The target was a VOC family protein, with the sequence: MAIVRPGDLYHLGVVVDDVMTAAHEISEVTGTRWTHPIEFEQWMRFGGIDREIEFVAMYSLDAPHYELIQAIPGTPLGNVTRENAVHHVGYWANDFHADIARLRELGFTEEVLGLDEHLQPWGFAYFLTPGGRRIEIADQSAFEPTWDGFLLAHAQDKT

The starting binder was a nanobody (VHH), numbered sequentially along its chain: QWQLVESGGGLVQAGGSLRLSCTASGFTGRLYAMGWYRQTAGNEREWVAFIYLDGYPNYADSVKGRFTISRDNAKNTVYLQMNSLKPEDTAVYYCAAARYVFSPLSWGQGTPVTVSS

Modelled complex:
Amino acid sequence: MAIVRPGDLYHLGVVVDDVMTAAHEISEVTGTRWTHPIEFEQWMRFGGIDREIEFVAMYSLDAPHYELIQAIPGTPLGNVTRENAVHHVGYWANDFHADIARLRELGFTEEVLGLDEHLQPWGFAYFLTPGGRRIEIADQSAFEPTWDGFLLAHAQDKT
Amino acid sequence: QWQLVESGGGLVQAGGSLRLSCTASGFTGRLYAMGWYRQTAGNEREWVAFIYLDGYPNYADSVKGRFTISRDNAKNTVYLQMNSLKPEDTAVYYCAAARYVFSPLSWGQGTPVTVSS
């Protein structure tokens, strides 16, 4: 059985030099609406080490969502995504811990693992397919109280 | 370490009001968001209302217009004013808090609310 389904796809991730500039450029063409830049710290495990990483991200308000991430040198988010490529495709987990365990069993490469304050898997993970495609499995419960509520709370135009 | 402490639950007749409060006891700093969930026997907890550090509130559709959430950032305290209560609002109400953007929720012990018809 599939771990996730096409309908679980919720965002396309893109790494950019400047989230505001990239968001503006996309909006000029498409009318896409965005959150404000969201600054946060997140524990991550990659390359065998655990680090608390500072992020700056913006999300488009309408599905399917863009996730713009300001480039973070020295991490898997370190290189600006060029042209029309995407950095990753994000899917909502059905059961986050079970889903990442199944991806490991299938031999997918765990590139990044989000961690809680006790350094336990939490929130999201990036896996690489054998062909090098990056997928994200994201726990919807990380967006309090709901994904839609989170977007509205951070929207530039709060209606 | 620190814990969420609820108060204000009880028995009230339909159409009445209650005010719940919840304080983050022993926490230093500011919580990103605080809010309330509720649970009836045999069901999963459901979201009720949530309020962010800047005071922006979110409400579940079932309580919009009847419940008001507010917070006192200096006291790390969240309040839920529940008006026009209905028997279906009967539940154990749990305080919840997110320490950071994208952090696991911390939970209180719960405070029972019973709305008699």

All structures and effects on binding below are a model's predictions, presumably reasonable but never measured.

## Round 1: F50->H

The first mutation, F50->H, replaced a phenylalanine in the binder's CDR2 that rested against target E144 and P145. The variant was expected to bind more weakly than the starting design, which remained the reference, meaning the best design so far. No reliable binding pose emerged. Histidine is smaller and more polar than phenylalanine and probably made a poorer partner for the proline ring.

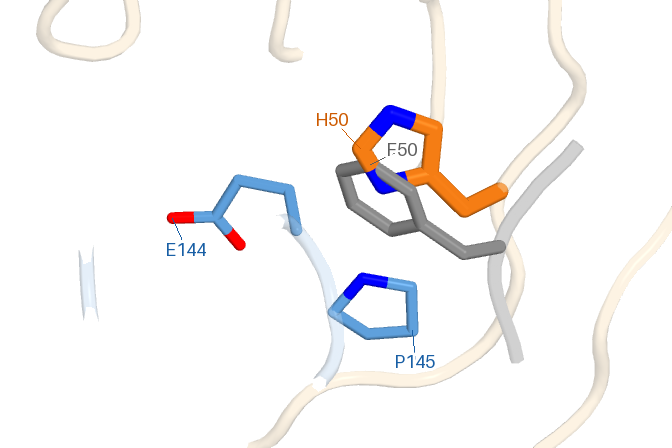
F50->H beside target E144 and P145, with the old side chain in gray, the new one in orange and target residues in blue. Each close-up shows one of several predicted models, with close polar atoms joined by dashes; the description keeps to bonds found in a majority of the models.

## Round 2: A33->G + D54->N

In A33->G + D54->N, the CDR1 alanine had no stable contact with the target, while the CDR2 aspartate formed a salt bridge with target K158. The predicted effect on binding was positive, and the double mutant became the reference.

G33 likewise made no lasting contact, whereas N54 exchanged the salt bridge for a hydrogen bond to the backbone of A153, in a target helix. An amide can donate such a bond and a carboxylate cannot, although this round alone could not divide the credit between the mutations.

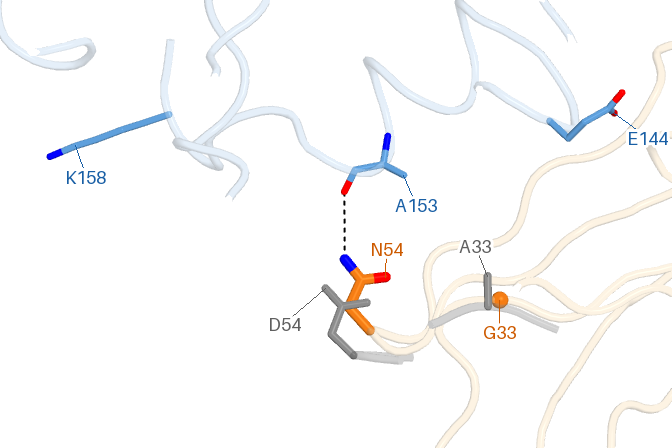
A33->G + D54->N, shown with target E144, A153 and K158.

## Round 3: R99->Y

R99->Y removed a CDR3 arginine that was paired with target E117. The mutation was modelled as roughly binding-neutral and was not retained. The tyrosine found no steady partner on the target, which suggested that the salt bridge had contributed little, as is common when water competes for both charges.

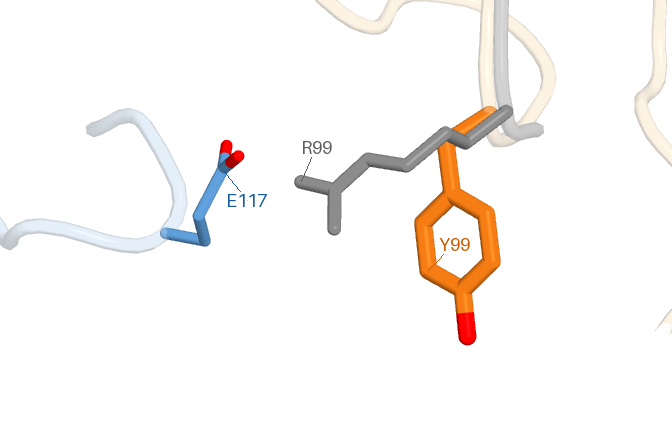
R99->Y near target E117.

## Round 4: N54->D

N54->D restored the original aspartate in place of the asparagine bonded to the backbone of target A153, while keeping binder G33. The reference was predicted to remain the better binder.

The salt bridge to target K158 returned, binder Y56 gained contact with K158, and binder V101 reached target I38 and F150, although binder F102 lost its contact with F150. The added contacts evidently did not compensate. This reversion isolated the benefit of N54, perhaps because a bond to a helical backbone fixes the loop better than one to a flexible lysine.

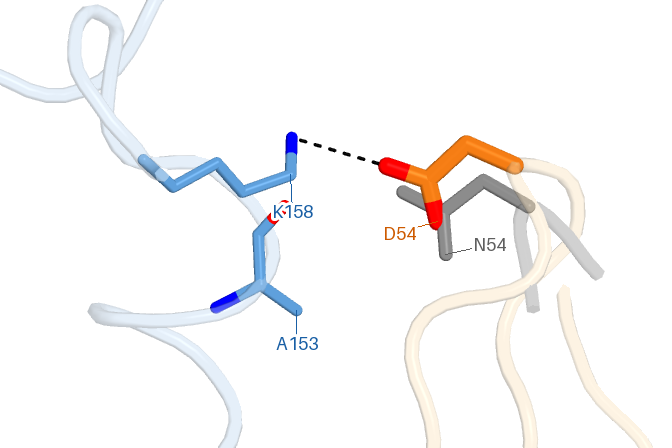
N54->D with target A153 and K158.

## Round 5: Y52->V + P104->D

Y52->V + P104->D altered a CDR2 tyrosine lying against target A153 and H154 and a CDR3 proline lying against target W122. Binding was expected to be weaker than that of the reference, which was kept.

V52 reached only A153, and D104 merely grazed W122. Nearby, binder N54 lost its backbone hydrogen bond and binder Y56 lost contact with target L152. Each mutation removed a ring from the interface, so either could have been responsible.

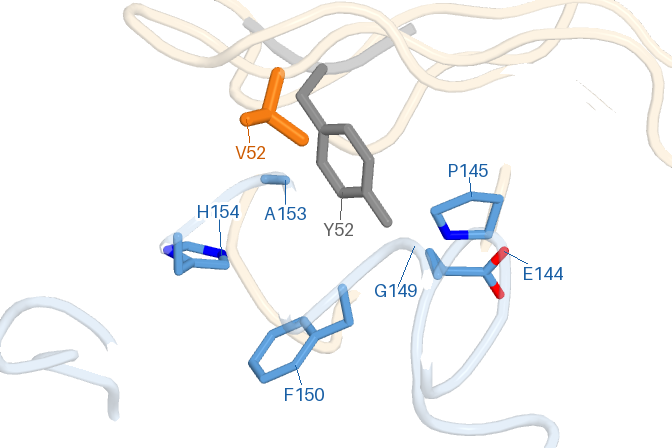
Y52->V with target E144, P145, G149, F150, A153 and H154.

## Round 6: F50->D

F50->D put a short acidic side chain in place of the binder ring that covered target P145. The computed effect on binding was strongly negative, and the mutation was discarded. The variant could not be placed on the target with confidence. Aspartate offers the proline little nonpolar surface, and it may also have been repelled by neighbouring target E144.

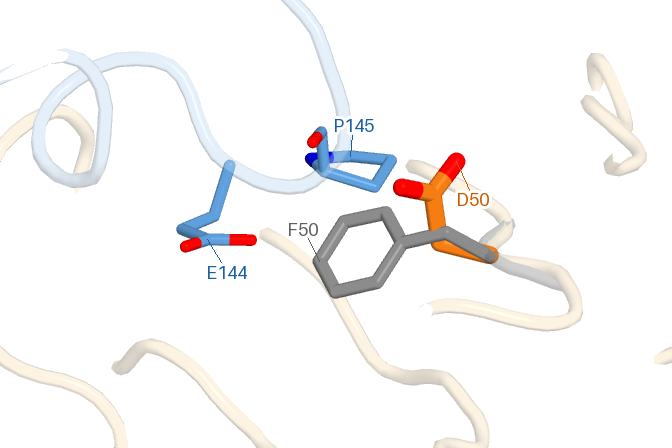
F50->D laid onto the earlier design's pose, with target E144 and P145.

## Round 7: Y52->Q

Y52->Q changed only the CDR2 tyrosine that contacted target A153 and H154. It was predicted to be a large loss for binding, and the reference stood. With no dependable pose, new contacts could not be assigned. A flexible, polar glutamine presumably could not reproduce the broad face that the aromatic ring presented to the helix.

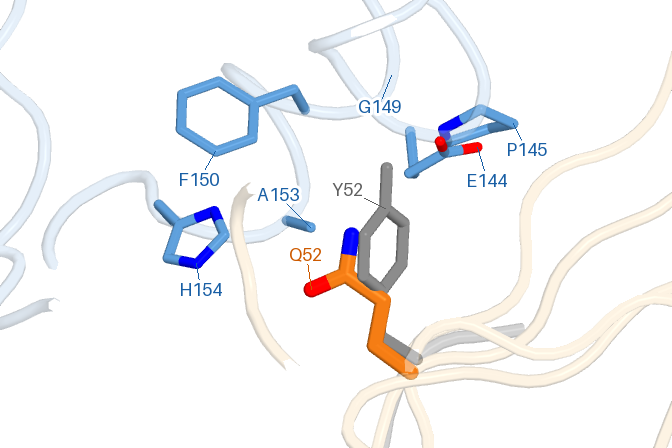
Y52->Q alongside target E144, P145, G149, F150, A153 and H154.

## Round 8: Y52->N

Y52->N substituted a shorter amide for the same tyrosine, again opposite target A153 and H154. The reference was modelled as the better binder and was retained. N52 only brushed A153, consistent with a need for a large ring here. The contacts did not explain why asparagine was less damaging than glutamine.

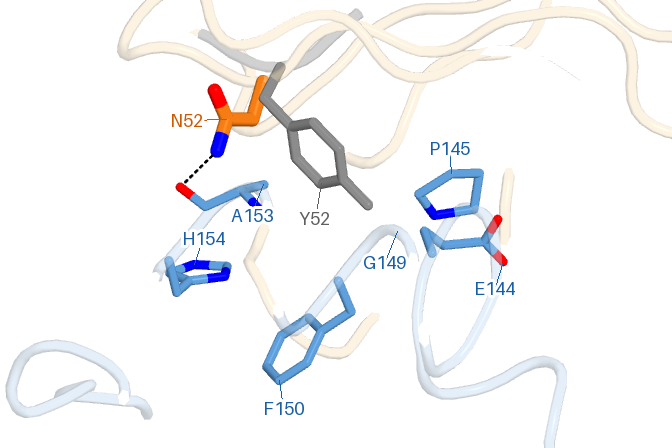
Y52->N with target E144, P145, G149, F150, A153 and H154.

## Round 9: F50->L

F50->L exchanged the binder phenylalanine on target P145 for an aliphatic residue. The variant was expected to bind far more weakly than the reference and was dropped. It adopted no convincing pose, so hydrophobicity alone appeared insufficient. Together with the milder penalty for histidine, albeit on an earlier reference, this pointed to a preference for a flat, nonpolar aromatic ring against the proline.

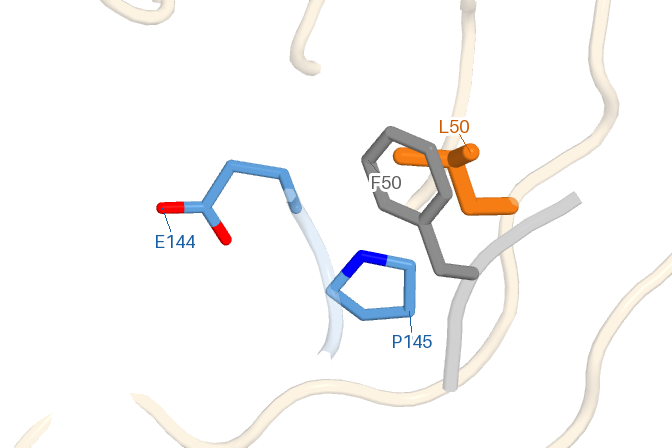
F50->L beside target E144 and P145.

## Round 10: Y52->E + Y56->F

Y52->E + Y56->F changed two CDR2 tyrosines, the first touching target A153 and H154 and the second target L152 and A153. The predicted effect on binding was strongly negative, and neither mutation was kept.

The pose was too uncertain to interpret. Glutamate was the likelier cause, given the earlier substitutions at position 52 and the ring preserved at position 56, but the two effects were not separated.

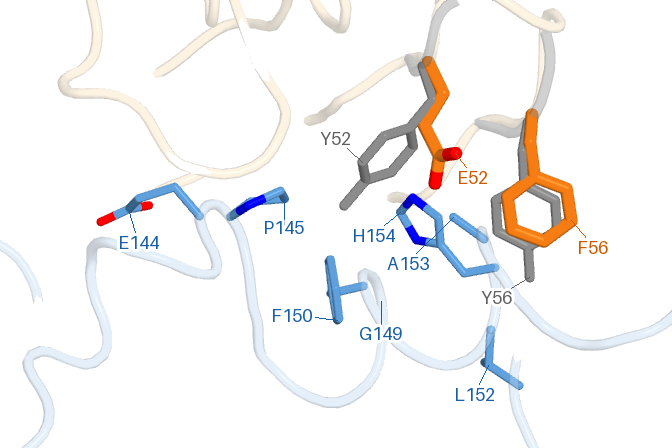
Y52->E + Y56->F laid onto the earlier design's pose, with target E144, P145, G149, F150, L152, A153 and H154.

## Round 11: N58->D

N58->D introduced a charge at a CDR2 asparagine that lay against target G149 and hydrogen-bonded to its backbone. The mutation was a computed gain for binding and entered the reference.

D58 made only glancing contact with target T146 and G149, while binder V101 gained contact with target I38. The local contacts did not explain the improvement, although releasing the hydrogen bond may have let the binder settle differently.

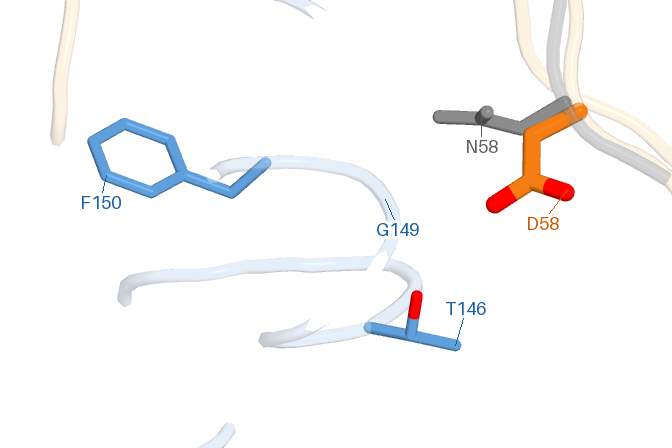
N58->D near target T146, G149 and F150.

## Round 12: Y52->I + P104->H

Y52->I + P104->H was made on a reference in which binder Y52 lay across target G149, F150, A153 and H154 and hydrogen-bonded to the F150 backbone. Binder P104 still rested on target W122. The reference was predicted to remain by far the better binder.

No trustworthy pose was obtained. Isoleucine can supply neither the ring nor the hydroxyl of tyrosine, and histidine lacks the backbone rigidity of proline, so both mutations may have contributed.

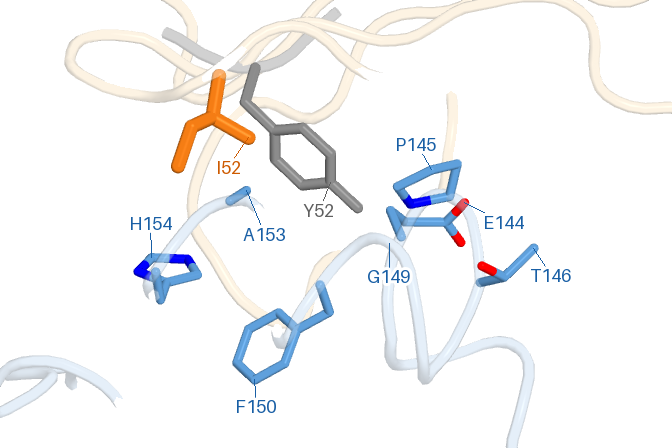
Y52->I with target E144, P145, T146, G149, F150, A153 and H154.

## Round 13: Y100->F + L105->P

Y100->F + L105->P affected CDR3, where the tyrosine scarcely reached target E117 and the leucine leaned on target E144. Weaker binding was expected for the variant, and the reference was unchanged.

F100 had no persistent contact and P105 only skimmed E144, although binder D58 gained a hydrogen bond to target T146. Proline may have cost packing or distorted the loop, but this pair alone could not establish that.

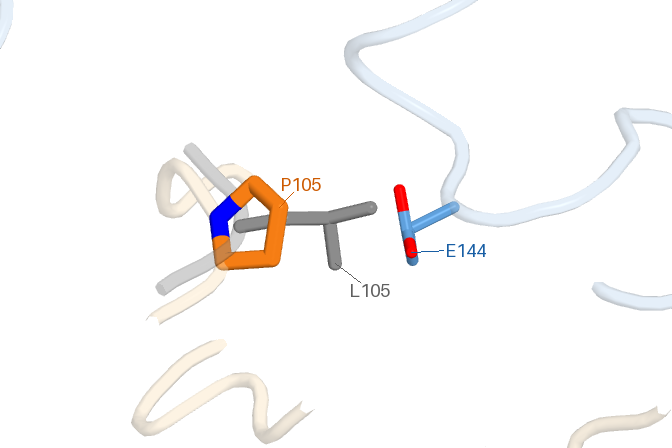
L105->P beside target E144.

## Round 14: G33->A

G33->A returned a methyl group to a CDR1 position that had no stable target contact. The modelled effect on binding was negative, so glycine was retained.

Alanine made no steady contact either, yet binder Y52 lost both its hydrogen bond to the target F150 backbone and its contact with target H154. Glycine therefore seemed to act indirectly, possibly by leaving room for Y52 to seat against the helix. With round 4, this supported a contribution from each mutation of round 2.

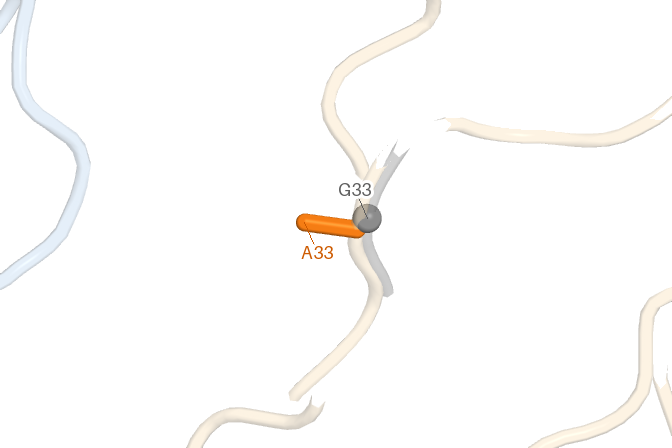
G33->A, with no target residue close enough to be drawn.

## Round 15: A98->K

A98->K placed a long, basic side chain at a CDR3 position where alanine did not consistently reach the target. It was a predicted gain for binding, and the variant became the reference.

K98 hydrogen-bonded to the backbone of target A142 and E144, at the end of a short helix. Exposed carbonyl oxygens at a helix end suit a positive charge, which probably explained the gain. Binder Y52 lost contact with target H154 and binder V101 with target I38, apparently at a smaller cost.

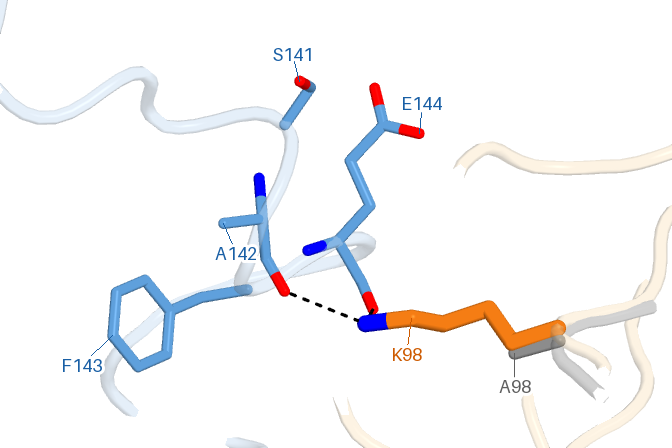
A98->K with target S141, A142, F143 and E144.

## Round 16: Y100->F

Y100->F, now on its own, removed the hydroxyl from the CDR3 tyrosine that grazed target E117. The variant was predicted to roughly match the reference as a binder and was not adopted. F100 touched E117 just as lightly. The hydroxyl thus appeared dispensable, which implicated L105->P in the loss of round 13, although the reference had since changed.

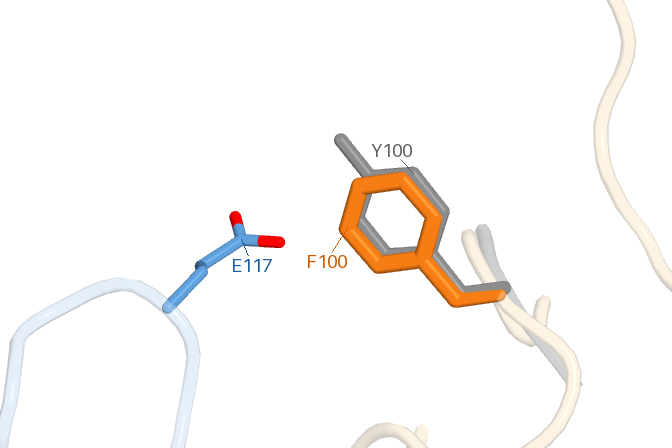
Y100->F near target E117.

## The final design and the target's preferences

The best design was that of round 15, carrying A33->G + D54->N + N58->D + A98->K. It was predicted to bind far better than the starting nanobody, with moderate confidence in the modelled interface.

Its sequence was: QWQLVESGGGLVQAGGSLRLSCTASGFTGRLYGMGWYRQTAGNEREWVAFIYLNGYPDYADSVKGRFTISRDNAKNTVYLQMNSLKPEDTAVYYCAAKRYVFSPLSWGQGTPVTVSS

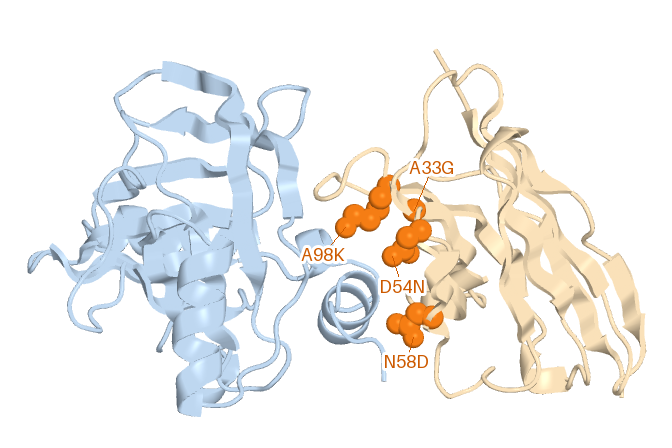
The final complex, with the target in pale blue, the binder in pale orange and the side chains that differ from the start as orange spheres.

The predictions favored aromatic binder residues along the target segment from P145 to H154. The clearest requirements were phenylalanine at position 50, against target P145, and tyrosine at 52, against target G149, F150 and A153. Binder Y32, W47 and Y56 extended this surface. In CDR3, V101 met target F40, F102 lay among target F40, W122, A142, F143 and F150, P104 met target D116 and W122, and L105 met target E144. None of these supporting residues was mutated alone, so their individual importance was less certain.

Among polar contacts, the predictions favored asparagine at binder position 54 and lysine at 98, both bonded to the target backbone, whereas the salt bridge from binder R99 appeared expendable. They also favored glycine at 33 and aspartate at 58, despite little or no direct contact, and accepted either tyrosine or phenylalanine at 100. They argued against replacing binder F50 or Y52, even with aliphatic hydrophobic residues, against restoring A33 or D54 and, more tentatively, against replacing P104 or introducing proline at 105.